The target is a deazaflavin-dependent oxidoreductase of the nitroreductase family, from Actinomycetes.

Target sequence: MQPQDYSARTAYRPPKRLYARLNRLIGVPLARLGWTPSDVVSLEVRGRSSGRTRSTPVVLARYEGATYVVSLAGEAQWVRNVRADGGRAVLRRRKPVEVILEELPVAERAPILAAYLHQSARRGGDDAAAGQARNYFGLAGTATLEDFAAIADRYPVFRVRRLA

Starting minibinder sequence: PSKKEVFQFVLKTVYLVVREEQKKKGLSFKEFEDLFRKAVKQQLDILKMMTPITKEDMKFIESLIEMYIEKARREQ

Folding the sequences together gives this model.
């Protein structure tokens, strides 16, 4: 007989959910009021089960004249909701902008992930960007495109297209 | 909103969420304090990327931290 059951002994990891909740409860209102930099917005998407609008703060990345949203949490609930609703979302700062979020193939993600960190360095300096590289991607601050490509499958990336 | 109003909003929100977690999980006061300080630090690291935080801002933030810790201590 098995003397122990590791799944029964593995506590749920509440700090991750707690921090996600804090980011939502703080980041969304601040983004909607425009207190944050212009590249921080609220992403609103229909919940795939509830049908209710769900909101989460996201940072827009710019690369080669296009705008993208990166999921730093990977396969987060908002990502699943976006996929379920045909990419439909609203990006809201002070005013809503209706968009289609078009998911990039894994092979195309690395430059956008790198551009995201470059954008962070512009806002907070190289030390802040290095910290984000370690904390979100598990990469050194000197990471190459090859390093980003190696982890790109973990981080969905969407190109933003405004609805006319 | 002003910086001070934002700091008040952030600290209050962190306090309420961490107190809820404390009650739900049966955390000790020491565990609450550690989690609260870590959660505040995480939110401040995000805010620092959005706005300069001066020494005077940090003194105000630290006063809010101590106020909420004392509030939780008295409610033990």
């Amino acid at each position: 007989m098995q003397p122990q059951d590791y799944s029964a002994r593995t506590a749920y990891r509440p700090p991750k959910r707690l921090y996600a909740r804090l980011n939502r409860l703080i980041g969304v209102p601040l983004a909607r009021l425009g207190w944050t930099p212009s590249d921080v917005v609220s992403l609103e998407v229909r919940g795939r089960s509830s049908g209710r609008t769900r909101s989460t703060p996201v940072v827009l990345a710019r690369y080669e004249g296009a705008t993208y949203v990166v999921s730093l949490a990977g396969e987060a609930q908002w990502v699943r909701n976006v996929r379920a609703d045909g990419g439909r979302a609203v990006l809201r700062r002070r005013k809503p902008v209706e968009v289609i979020l078009e998911e990039l193939p894994v092979a195309e993600r690395a430059p956008i992930l790198a551009a995201y960190l470059h954008q962070s360095a512009r806002r907070g300096g190289d030390d802040a960007a290095a910290g984000q590289a370690r904390n979100y991607f598990g990469l050194a601050g000197t990471a190459t495109l090859e390093d980003f490509a190696a982890i790109a499958d973990r981080y969905p990336v969407f190109r933003v297209r405004r609805l006319a | 909103p002003s910086k001070k109003e934002v700091f008040q909003f952030v600290l209050k929100t962190v306090y309420l969420v961490v107190r809820e977690e404390q009650k739900k999980k049966g955390l000790s006061f020491k565990e609450f304090e550690d989690l609260f300080r870590k959660a505040v630090k995480q939110q401040l690291d995000i805010l620092k990327m959005m706005t300069p935080i001066t020494k005077e801002d940090m003194k105000f933030i630290e006063s809010l931290i101590e106020m909420y810790i004392e509030k939780a201590r008295r409610e033990q």

All structures and binding effects described here are computed predictions, not experimental measurements.

The first mutant makes two swaps in the binder, P1E and Q43D. P1 rests against target L33 and W35, with a backbone hydrogen bond to W35, while Q43, in helix 2, hydrogen-bonds to target N23 and touches I26. The mutant scores below the starting design, which remains the current lead. No reliable bound arrangement emerges, so we can only infer that negative charge suits one or both of these largely nonpolar sites poorly.

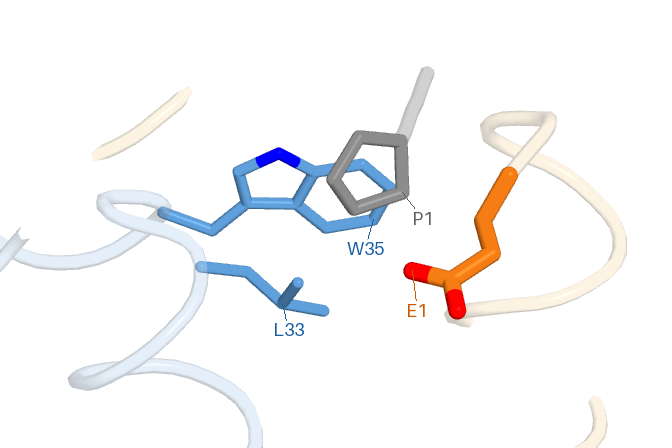
Binder swap P1E beside target L33 and W35, with the old side chain gray, the new one orange and target residues blue. Dashes in these pictures mark polar contacts in a single prediction; only those that persist from model to model count as bonds in the text.

Next come E21T and K25Q in helix 1. E21 lies against target L18, and K25 has no lasting contact. Computed binding is about the same, and neither swap is kept. The binder shifts on the target, with T21 only grazing L18 and Q25 still unengaged, so close contact from position 21 appears dispensable here.

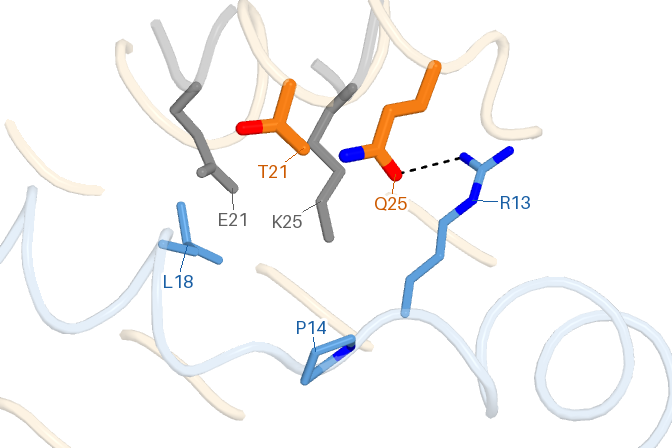
Binder swaps E21T and K25Q with target R13, P14 and L18.

F9W and V14S alter the nonpolar face of helix 1, where F9 meets target I26 and P29 and V14 meets target L22. Predicted affinity falls, and the binder cannot be placed with confidence. Tryptophan may be too bulky for its site, or serine may bury a hydroxyl against leucine without a hydrogen-bond partner.

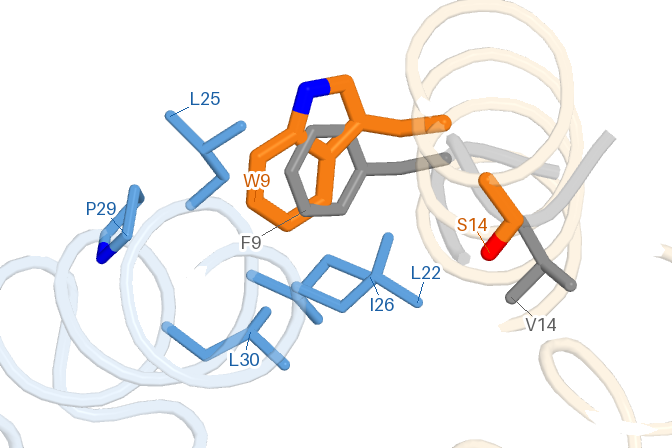
Binder swaps F9W and V14S among target L22, L25, I26, P29 and L30.

In helix 2, Q43L replaces the hydrogen-bond partner of target N23, and M49Q replaces a methionine lying against target Q132. The pair is predicted to be damaging, and its bound geometry is uncertain. Leucine, like the earlier aspartate, lacks glutamine's amide, which may matter beside N23, although M49Q could also be responsible.

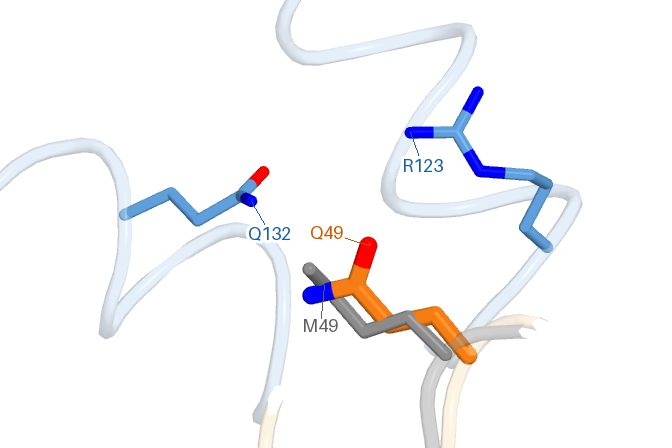
Binder swap M49Q, laid onto the earlier design's pose, near target R123 and Q132.

L47V shortens a helix 2 side chain that leans on target W35, while I65M changes a helix 3 residue with no regular target contact. The mutant scores level with the current lead and is set aside. V47 just reaches target L30, binder M49 leaves target Q132, and binder K3 picks up W35. These gains and losses may cancel.

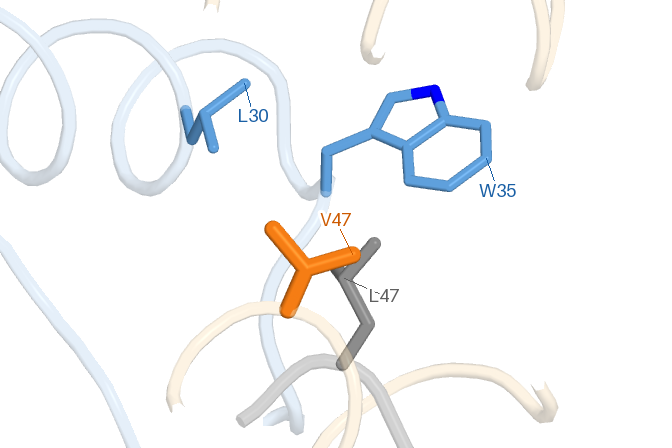
Binder swap L47V with target L30 and W35.

V14A, on its own, trims the valine facing target L22. The swap is predicted to be tolerated, but the starting design stays in front. A14 brushes target L22 and I26. Elsewhere, binder K3 gains target W35 and binder F9 gains target L30, while M49 loses target Q132. A smaller nonpolar residue seems acceptable at position 14, perhaps because other contacts adjust.

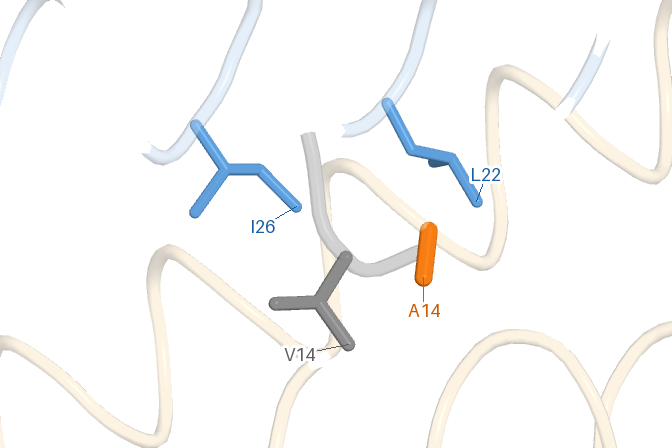
Binder swap V14A facing target L22 and I26.

E21K reverses the charge next to target L18, and K25A removes a lysine that has no steady partner. Computed binding goes up, making this mutant the current lead. Neither K21 nor A25 holds a target contact, and binder V17 loses L18, so the contacts do not explain the gain. Alanine's preference for helices is one possible contribution.

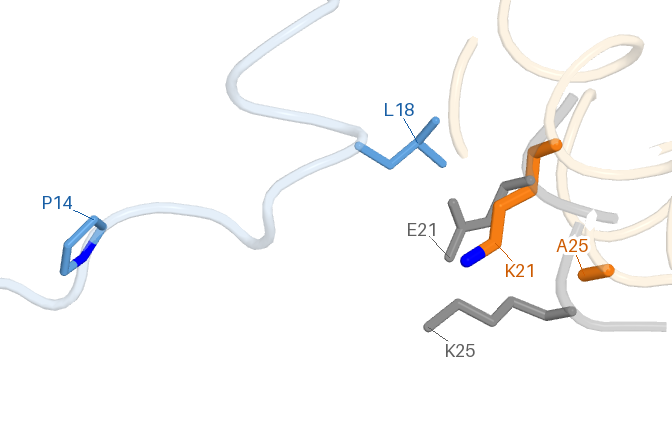
Binder swaps E21K and K25A near target P14 and L18.

On this background, V17F enlarges a helix 1 residue touching target L22, and K38M changes a helix 2 residue at the fringe of target Y19. The modelled interaction gets weaker. F17 spreads across target L18, R21, L22 and L25, and binder K21 reaches L18, but the salt bridge from binder E20 to target R21 disappears. The ring may disturb that charge pair, though K38M may share the blame. More contact need not mean a better design.

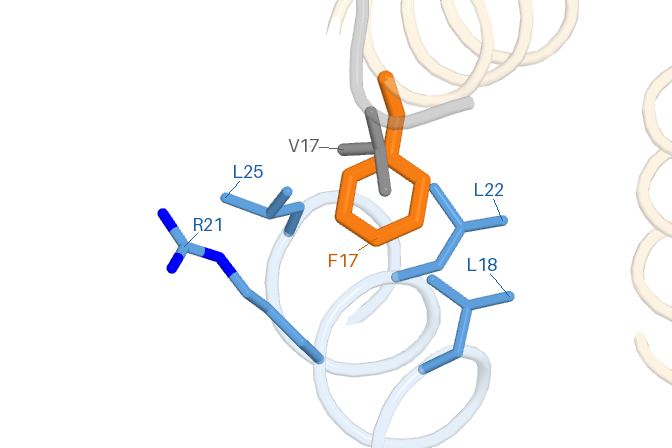
Binder swap V17F with target L18, R21, L22 and L25.

Now consider F9Y with V14Y. In the current lead, F9 covers target I26, P29 and L30, and V14 sits against target L22. Predicted affinity falls sharply, leaving no trustworthy picture of the complex. Tyrosine probably overfills the space at position 14, and a hydroxyl at position 9 may be costly to bury among nonpolar side chains.

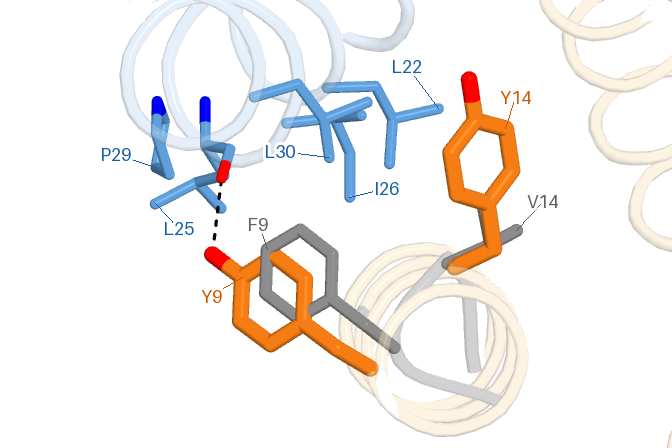
Binder swaps F9Y and V14Y among target L22, L25, I26, P29 and L30.

Q42N and M50W both lie in helix 2, where Q42 contacts target Y19 and M50 contacts the target loop at T36 and P37. This mutant scores far above the current lead and replaces it. N42 keeps the Y19 contact, while W50 extends over target W35, T36, P37 and V40. The broad indole ring plausibly fills space that methionine leaves open, although the paired swap does not isolate its contribution.

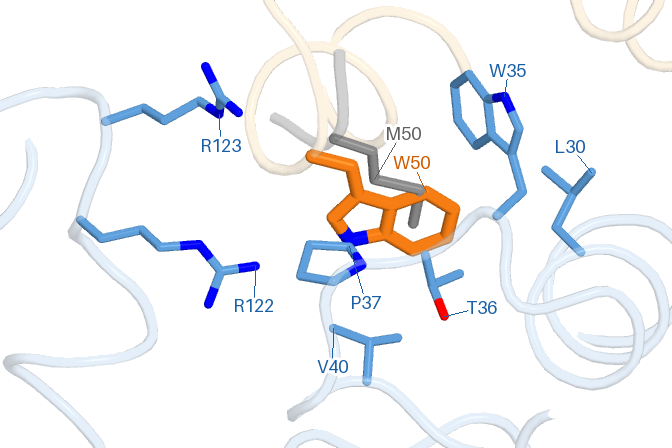
Binder swap M50W with target L30, W35, T36, P37, V40, R122 and R123.

P1Q is then paired with K38M. The proline holds target L33 and W35, including the backbone hydrogen bond, whereas K38 only skims target Y19. Computed binding goes down. Q1 retains just a glancing contact with W35, and M38 stays as marginal as the lysine. Losing proline's rigid, nonpolar ring is the likelier cause, but K38M has now appeared in two losing mutants and cannot be cleared.

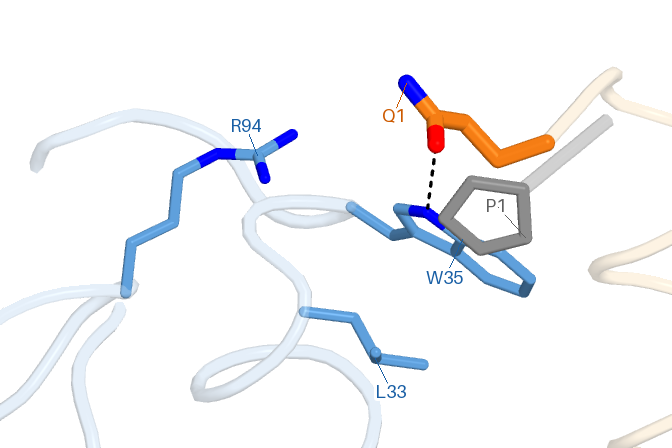
Binder swap P1Q near target L33, W35 and R94.

N42L changes the binder residue against target Y19, and L47M changes one that now lightly touches target W35. Together they are predicted to be damaging. L42 still meets Y19 and M47 engages W35 more fully, yet binder T13 loses target L25. A new fit along helix 2 may come at the expense of helix 1.

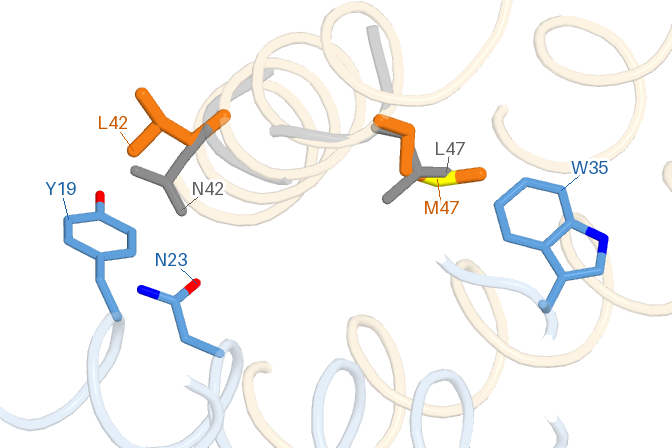
Binder swaps N42L and L47M with target Y19, N23 and W35.

N42T alters the same neighbor of target Y19, this time alone. Predicted affinity is essentially unchanged, and the current lead keeps asparagine. T42 also rests on Y19, suggesting that a small polar side chain serves here whether it carries an amide or a hydroxyl.

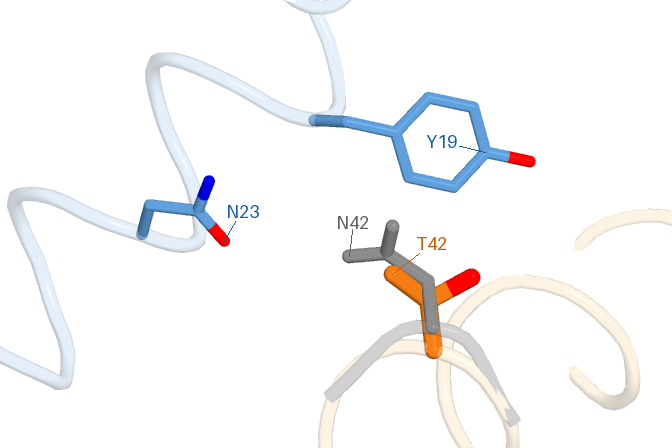
Binder swap N42T beside target Y19 and N23.

V14I adds a carbon to the side chain facing target L22, while L47Q makes the leucine near target W35 polar. The modelled interaction gets much weaker. I14 reaches both L22 and target I26, and Q47 grazes target I26 and L30. The losses lie elsewhere: binder P1 leaves target L33, binder Q43 loses its hydrogen bond to target N23, and binder W50 leaves W35. Extra bulk at 14, polarity at 47, or both may unseat the helices.

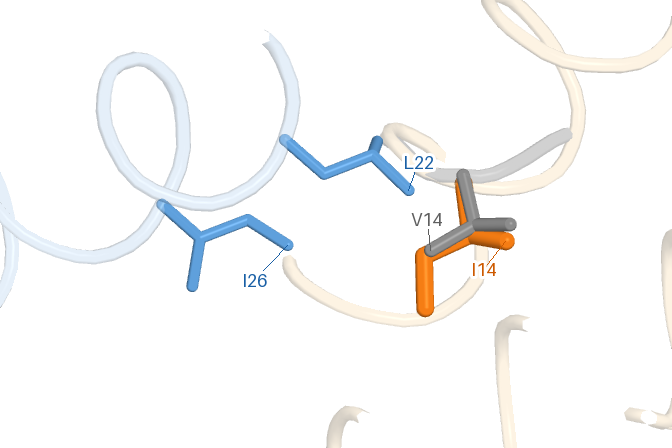
Binder swap V14I facing target L22 and I26.

T51M lengthens a residue in the loop after helix 2, where threonine lies against target W35. The mutant scores below the current lead. M51 still touches W35, but binder W50 no longer does. Because this swap comes alone, the loss belongs to it, and a reasonable reading is that methionine competes with the neighboring tryptophan for the same surface.

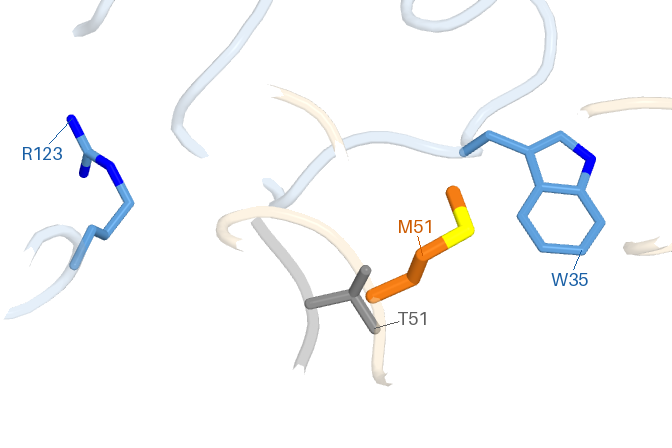
Binder swap T51M with target W35 and R123.

P1M and W50F change two binder residues around target W35. P1 also contacts target L33, and W50 also covers target T36, P37 and V40. Computed binding goes down steeply. F50 reaches the same residues as tryptophan, while M1 makes only faint contact with target L30, L33 and W35 and lacks the backbone hydrogen bond. That echoes P1Q, though the smaller ring at position 50 may also bury less surface.

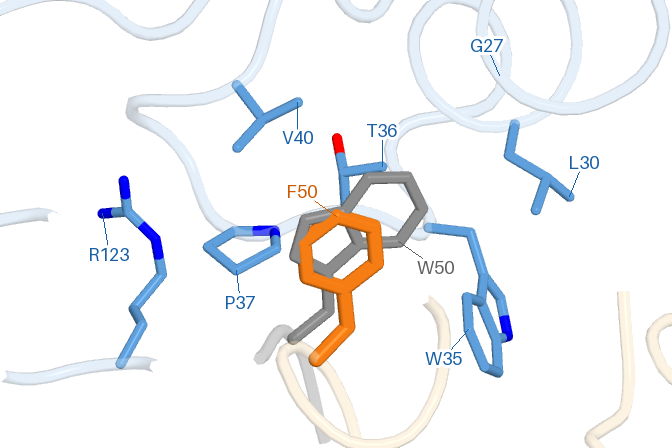
Binder swap W50F with target G27, L30, W35, T36, P37, V40 and R123.

K21E restores the original glutamate in place of a lysine with no persistent target contact. Predicted affinity rises, and this becomes the current lead. E21 settles against target P15 and L18, and binder V17 regains L18. Negative charge may also suit a target stretch that carries R17 and R21. The earlier gain from E21K with K25A may therefore have come from the alanine, although the background has changed in between.

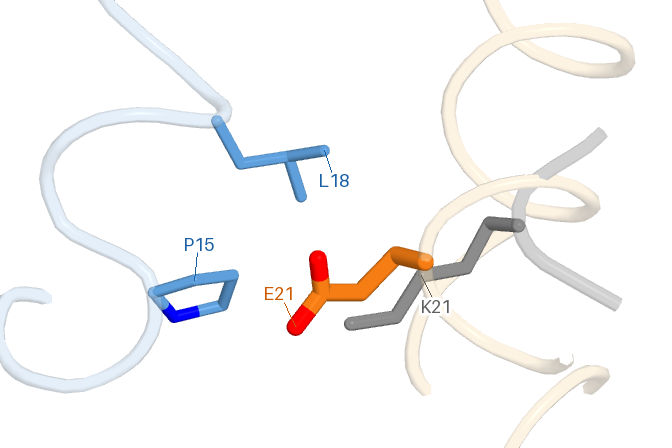
Binder swap K21E beside target P15 and L18.

E21D shortens that glutamate against target P15 and L18, and K38H replaces the lysine at the edge of target Y19. The modelled interaction holds about steady, so neither swap is adopted. D21 hydrogen-bonds to target Y12, and H38 contacts target M1, P3, Y6 and Y19, with a hydrogen bond to Y19. Binder L35 gains target Y6, while V17 loses L18. That loss may offset the new contacts, or ordering the target's N-terminal segment may cost as much as it returns.

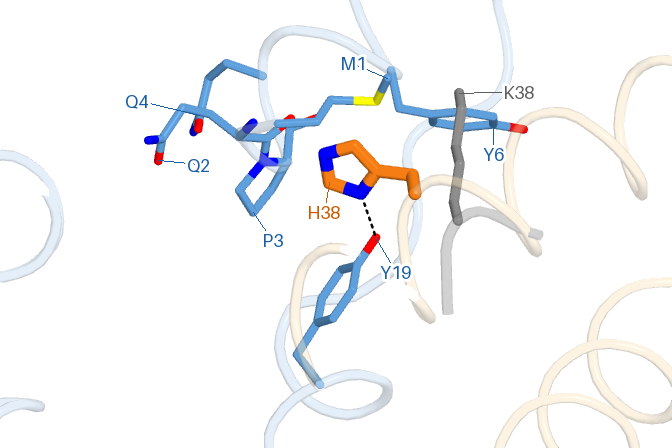
Binder swap K38H with target M1, Q2, P3, Q4, Y6 and Y19.

The best design overall is thus the lead obtained with K21E. It differs from the start by K25A, Q42N and M50W, scores far above it, and has a confidently predicted interface.

Final sequence: PSKKEVFQFVLKTVYLVVREEQKKAGLSFKEFEDLFRKAVKNQLDILKMWTPITKEDMKFIESLIEMYIEKARREQ

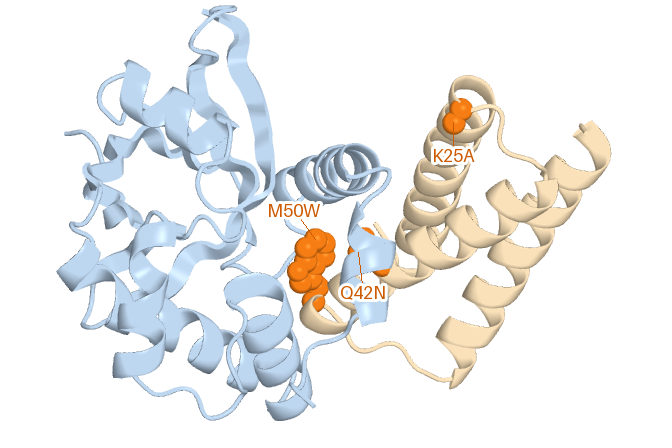
The whole final complex, with the target pale blue, the binder pale orange and the side chains that differ from the start as orange spheres.

The predictions favor a binder that covers the target's nonpolar helical surface from L18 to L33 and wraps the adjoining loop around W35. On binder helix 1, V6, F9, V10, T13, V14 and V17 supply the matching face. Keep phenylalanine at 9 and compact nonpolar residues at 14 and 17: alanine is tolerated at 14, whereas every paired mutant that enlarges one of these positions scores lower. At the rim, the favored design has binder E20 paired with target R21, binder E21 against target P15 and L18, and alanine at the noncontacting position 25.

Around target W35, the predictions favor proline at binder position 1, tryptophan at 50 and threonine over methionine at 51. Along helix 2, they favor a small polar residue at 42 against target Y19, glutamine at 43 for its hydrogen bond to target N23, and leucine or valine at 47. Many of these preferences rest on paired swaps and remain inferences. They argue against placing charge or polar groups on the nonpolar face, and against added bulk that gains a local contact while displacing an established one.